The target is a bacterial DNA-binding transcriptional regulator of the MarR family.

Target sequence: MNSRKFFYDFGKALYHVDSFYDEFAKQSNVSSSLLWVLYALNDGNSHTQIEISNDWELPKTTVNTVIKDIQKEGYVELVPIKGKRREMSIVLTESGKAFADNVLSDLYRKEEEVFKLLSPKEQEIVMVLEKLARKLKEED

Starting nanobody, numbered sequentially along the chain: QLQLVESGGGLVQAGGSMRLSCAASGSIINLVFGWHRQAPGKQRELVAAIGQTRTYYDDSVKGRFTISRDNTKNTVYLQMNSLKVEDTAVYYCARLGPDEDDEDYWGQGTQVTVSS

This is the structural model for those sequences.
């Protein structure tokens, strides 16, 4: 295997995985951006917009728009961060958790079914992907 | 376009109490509001904030100030007790957006003066 073959096949594999999530969002009547913001927030922790944008490679303006929309619906609460002038931590409300679970429950179920098909060694692919992303970006 | 009008400021002796009100032109449900203050020559600072279920207080006012809301009256309050001369400032009510780049909606401010 040479580098050209490897990265060509790698790119196709990534797009196939991504296309599943895009189709899931479409069938769930949510935008892909909303799907990923809910996915990011539904880990039981609080997050900032900057963290969501950086961790999930979403444009800052896109994250801002989604957060404002779901705040208006009562799905998130914004909490000032001590020592930060205007940056806020974002947490799902009880109704936001219910909404996120409703949107994501079938996705989690599918992910669990697929996860069971992976050996423990194959599950280590996450660390390989993180290394590749870091090495590719070092030329900023 | 949410509009905010502050009231309740004035002159008070140190150790006294005062309640500020922030009347909104529309529903405040699910929104986050902050009371900020600006003393002469200083930058505006967040004093207290209130969301759906949570409140925030700056350390300088914790235990002395209480922020509250009445969703049926579309009003946010700041109860200020045990006032100190250093609390003297123009107090502003603001609807706070999700990050620092968002346009916040501000009232015109109300003067609070604490005399020794």

All structures and outcomes here are computed predictions, untested by experiment.

## Candidate 1

Problem: What follows when the starting nanobody, the first template, takes G51R in CDR2 and E100Q in CDR3?

Solution: It is predicted to bind worse. In the template, G51 grazes target E77, while E100 lies against target R86 and forms a backbone hydrogen bond with it. The candidate cannot be placed reliably, and neither replacement can be blamed alone.

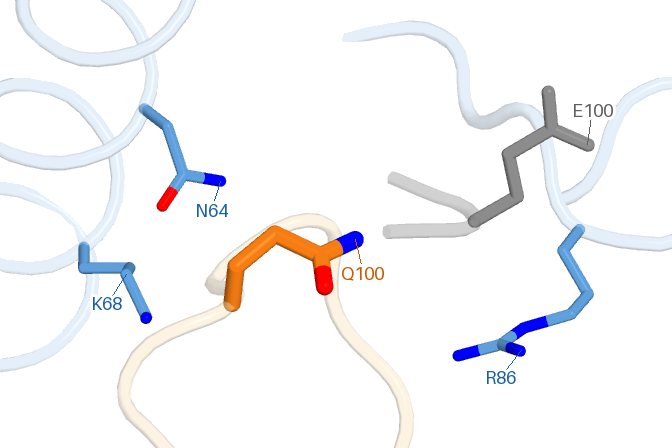
E100Q overlaid on the template's pose near target N64, K68 and R86, with the old side chain gray, the new orange and target residues blue. Throughout, dashed lines are the polar contacts of just the one model drawn; the text counts only contacts that most of the models share.

## Candidate 2

Problem: How does D99S in CDR3 fare?

Solution: It comes out ahead in the prediction and becomes the template. D99 hydrogen-bonds to target Q49, whereas S99 bonds to target N64 and, through its backbone, to target R86. A smaller, neutral side chain may let the loop settle more comfortably.

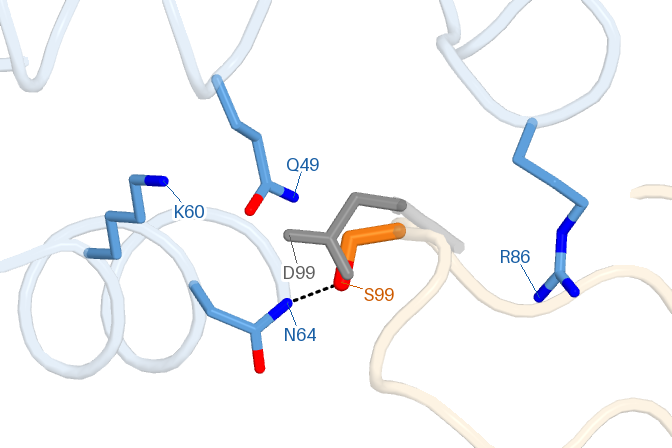
D99S with target Q49, K60, N64 and R86.

## Candidate 3

Problem: What do G51K in CDR2 and D102L in CDR3 do together?

Solution: Predicted affinity is far lower, with no dependable binding geometry. Leucine cannot reproduce D102's hydrogen bond to target N64 or its salt bridge with target K68. Lysine may also crowd target E77 and L78, which G51 only brushes.

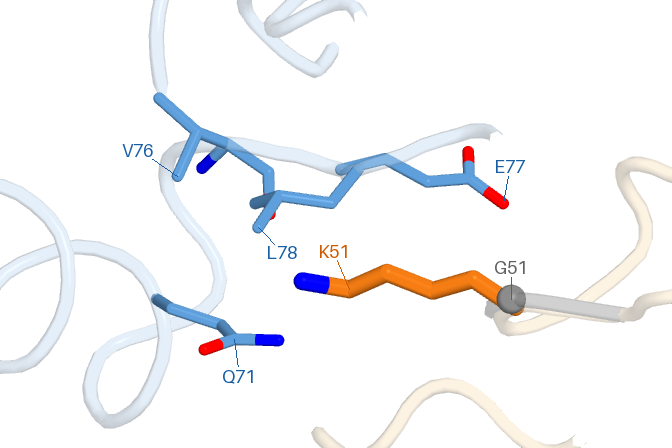
G51K overlaid on the template's pose near target Q71, V76, E77 and L78.

## Candidate 4

Problem: Does T53D in CDR2 help or hurt?

Solution: It is predicted to destabilize the complex. The backbone hydrogen bond to target E77 survives, but threonine's additional bond gives way to a negative charge beside that glutamate, suggesting repulsion. Binder N30 and S99 also lose hydrogen bonds.

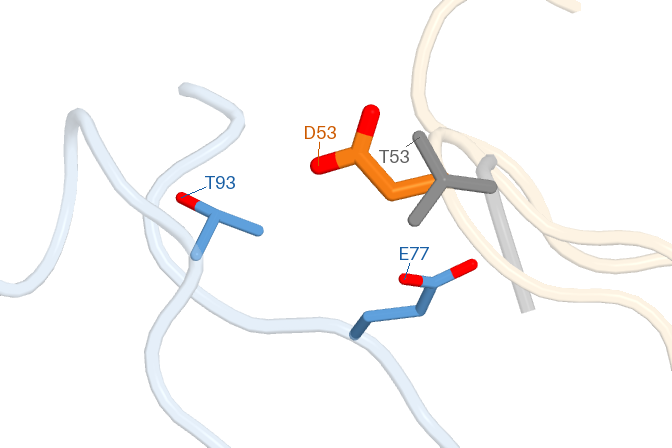
T53D with target E77 and T93.

## Candidate 5

Problem: What is the effect of P98Y in CDR3?

Solution: The candidate is predicted to bind far worse. P98 rests against target K68 and L78, where a tyrosine ring may not fit, though no reliable pose emerges to confirm this.

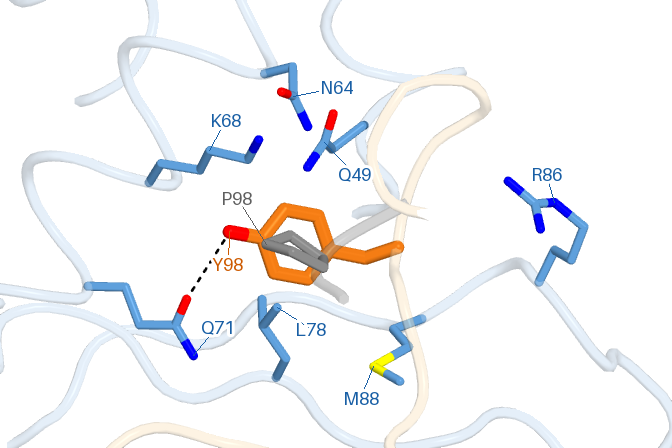
P98Y with target Q49, K68, Q71 and L78.

## Candidate 6

Problem: What about P98A at the same position?

Solution: Predicted affinity is far higher, and P98A joins the template. Alanine gives up contact with target L78, stays against target K68 and gains a backbone hydrogen bond to target Q49. Removing proline's ring frees a backbone NH and relaxes the loop, which may permit that bond.

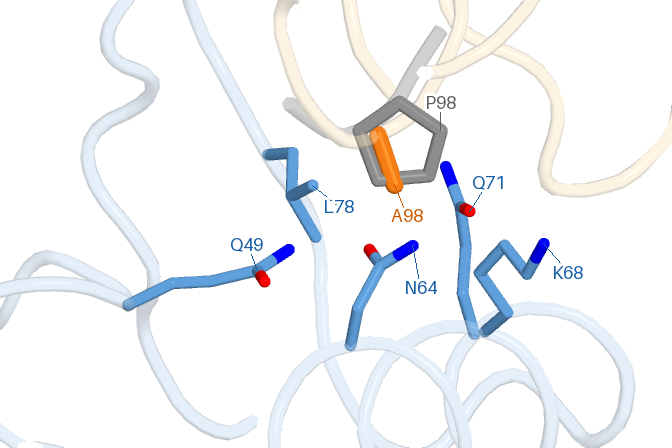
P98A with target Q49, K68 and L78.

## Candidate 7

Problem: How do the adjacent CDR3 replacements L96V and G97L fare?

Solution: They come out far behind in the prediction, without a trustworthy pose. Binder L96 packs against target M88, which G97 just skims. Valine may fall short of it, or leucine at 97 may distort the loop.

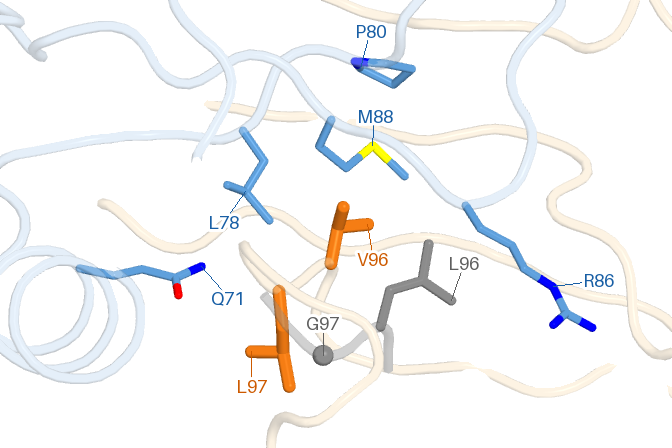
L96V and G97L with target L78, P80, R86 and M88.

## Candidate 8

Problem: What happens with Y56E in CDR2 and A98L in CDR3?

Solution: The pair is predicted to destabilize the complex greatly, and its placement is uncertain. Y56E removes an aromatic ring from target I81 and K82, while A98L adds bulk near target Q49 and K68. Either could be responsible.

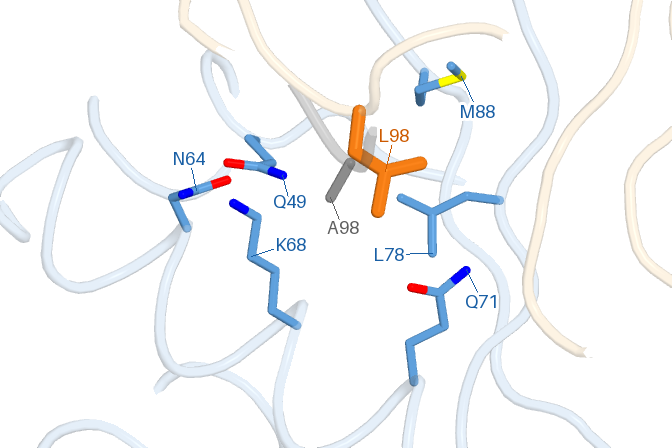
A98L with target Q49, K68, Q71 and L78.

## Candidate 9

Problem: What do T53S and R54G in CDR2 bring?

Solution: Predicted affinity is far lower, and no convincing pose is found. Serine could in principle keep T53's hydrogen bonds to target E77. Glycine cannot supply R54's salt bridge to that residue or its packing against target V79 and V91, making it the likelier, though unproven, cause.

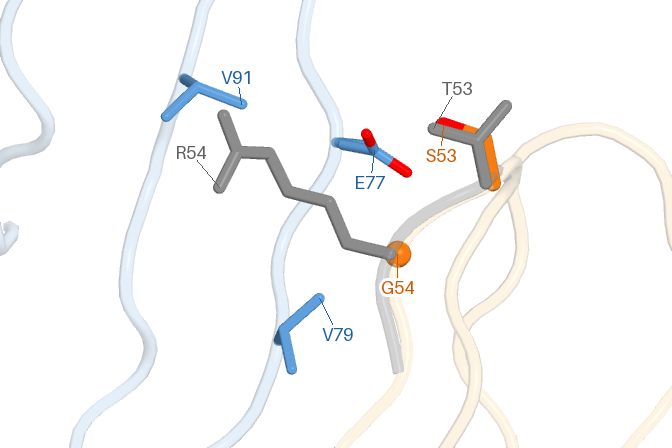
T53S and R54G overlaid on the template's pose near target E77, V79 and V91.

## Candidate 10

Problem: How does the template respond to L31Y in CDR1 and Q52I in CDR2?

Solution: The candidate is predicted to bind better, and both replacements carry forward. L31 has no consistent contact, whereas Y31 reaches target Q71. I52 retains glutamine's backbone hydrogen bond and packing with target E77. The added aromatic surface may help, but the two effects are not separated.

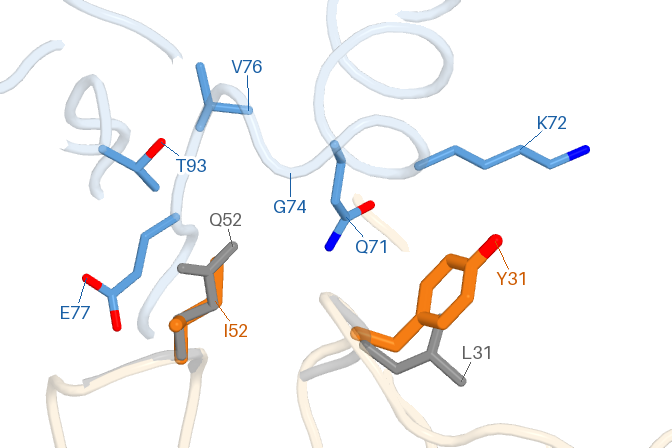
L31Y and Q52I with target Q71, K72, V76 and E77.

## Candidate 11

Problem: What does lengthening a CDR1 side chain with N30Q do?

Solution: It comes out behind in the prediction. Both amides hydrogen-bond to the backbone of target K72, but glutamine leans on target Q71 and K72 instead of G74. The shorter asparagine may fit this spot more neatly.

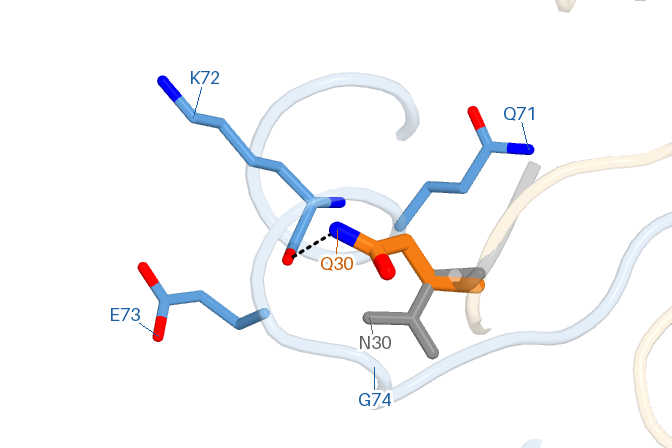
N30Q with target Q71, K72, E73 and G74.

## Candidate 12

Problem: Do I52F in CDR2 and L96I in CDR3 help or hurt?

Solution: Predicted affinity is lower. The two positions keep their respective contacts with target E77 and M88. Binder R54 leaves target V79 while binder Y56 gains target P80, so the contacts offer no clear explanation.

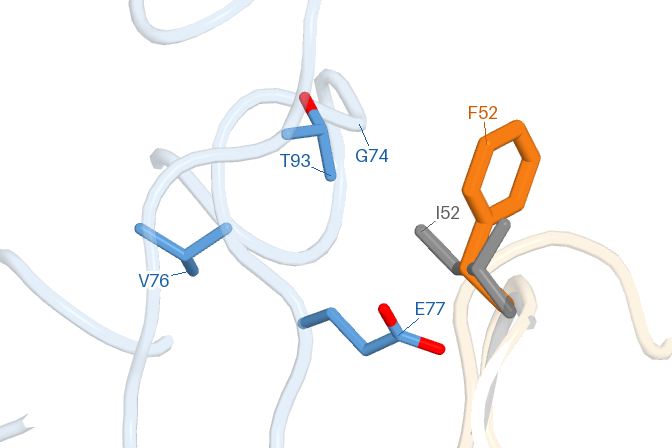
I52F with target G74, V76, E77 and T93.

## Candidate 13

Problem: What results from T53K in CDR2 with A98M in CDR3?

Solution: The candidate is predicted to bind far worse. Despite its complementary charge, K53 keeps only the backbone hydrogen bond to target E77. M98 touches target K68, Q71 and L78 but loses the backbone bond to target Q49. The lost bonds may outweigh the extra packing.

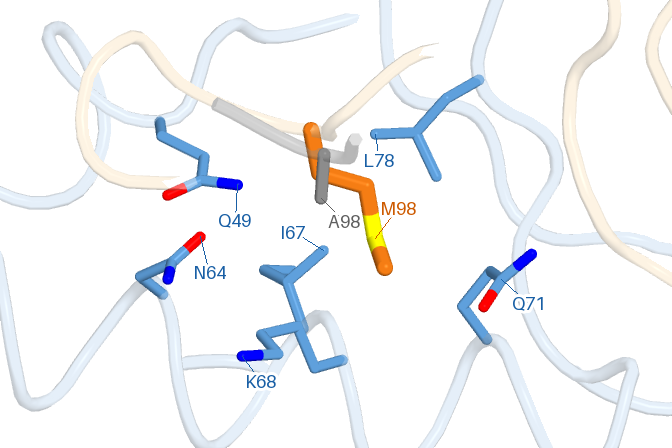
A98M with target Q49, K68, Q71 and L78.

## Candidate 14

Problem: What does adding a hydroxyl with V32T in CDR1 do?

Solution: Predicted affinity is essentially unchanged, so the template keeps valine. Threonine still rests on target L78, adding a hydrogen bond to its backbone and contact with target M88. The cost of burying a polar group may cancel these gains.

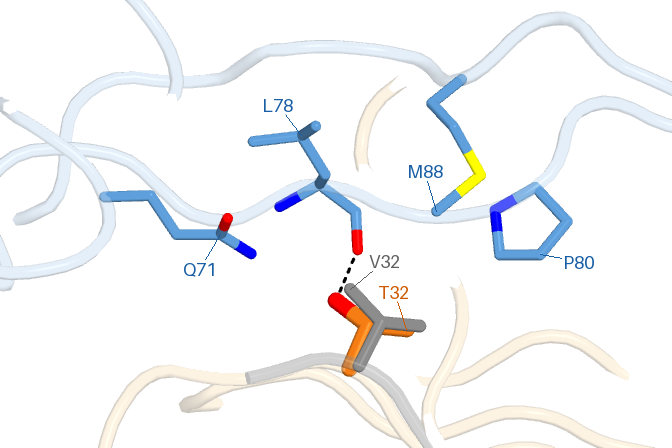
V32T with target Q71, L78, P80 and M88.

## Candidate 15

Problem: How does I52N in CDR2 compare with the template?

Solution: It is predicted to destabilize the complex. Asparagine keeps the backbone hydrogen bond to target E77 but no longer packs there, and binder R54 loses its salt bridge to the same residue. Packing from position 52 may help hold that glutamate in place.

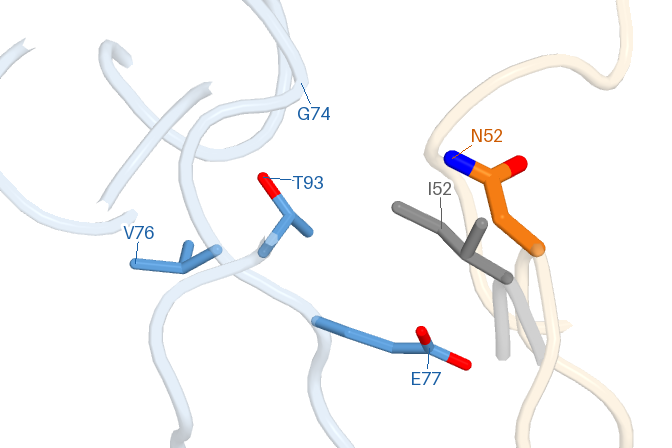
I52N with target G74, V76, E77 and T93.

## Candidate 16

Problem: What comes of A49I in CDR2?

Solution: It comes out behind in the prediction. Both side chains touch target P80, but with isoleucine, binder L46 loses that contact, binder Y56 shifts from target K82 to P80, and binder R54 leaves target V91. The extra bulk seems to displace its neighbours.

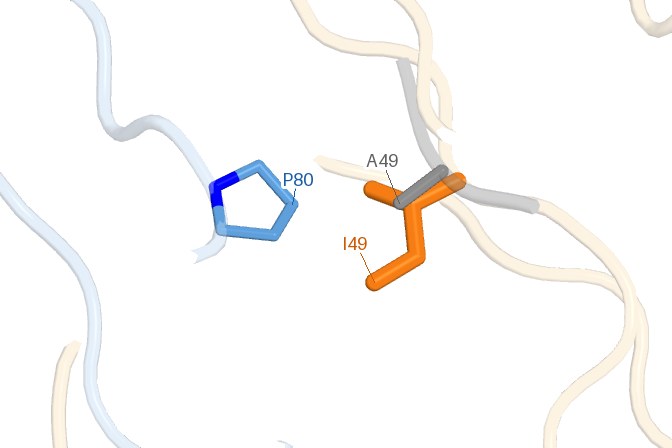
A49I with target P80.

## The resulting design

The best design is candidate 10, which carries L31Y, Q52I, P98A and D99S. It is predicted to bind far better than the starting nanobody, with a confidently modelled interface.

Final sequence: QLQLVESGGGLVQAGGSMRLSCAASGSIINYVFGWHRQAPGKQRELVAAIGITRTYYDDSVKGRFTISRDNTKNTVYLQMNSLKVEDTAVYYCARLGASEDDEDYWGQGTQVTVSS

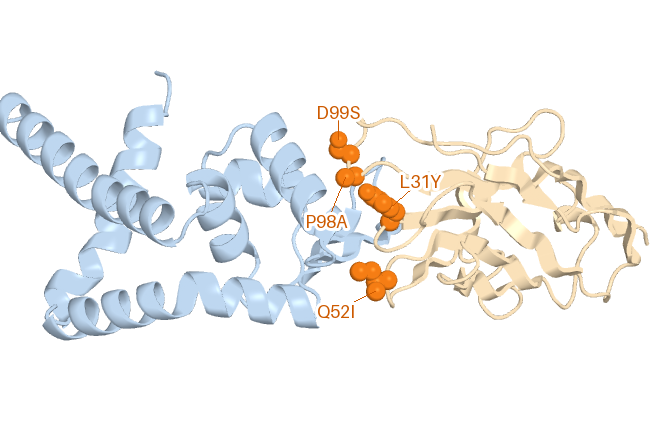
The final complex, with the target pale blue, the binder pale orange and side chains that differ from the start as orange spheres.

## What the predictions favor

In CDR2, the predictions favor backbone hydrogen bonds from positions 52 to 54 to target E77, supported by isoleucine's packing at 52, threonine's hydroxyl at 53 and arginine's charge at 54. Small A49 suits target P80, and aromatic Y56 lies against target K82.

In CDR3, they favor alanine at 98 and serine at 99, whose backbones bond to target Q49 and R86. The best design also keeps hydrophobic L96 on target M88 and acidic D102 beside target K68. In CDR1, it combines short, polar N30 with aromatic Y31, while valine or threonine serves at 32.

The predictions disfavor negative charge at 53, asparagine at 52, glutamine at 30 and bulk at 49 or 98. Large residues in place of binder G51 or G97 also look risky, though that evidence comes only from paired replacements.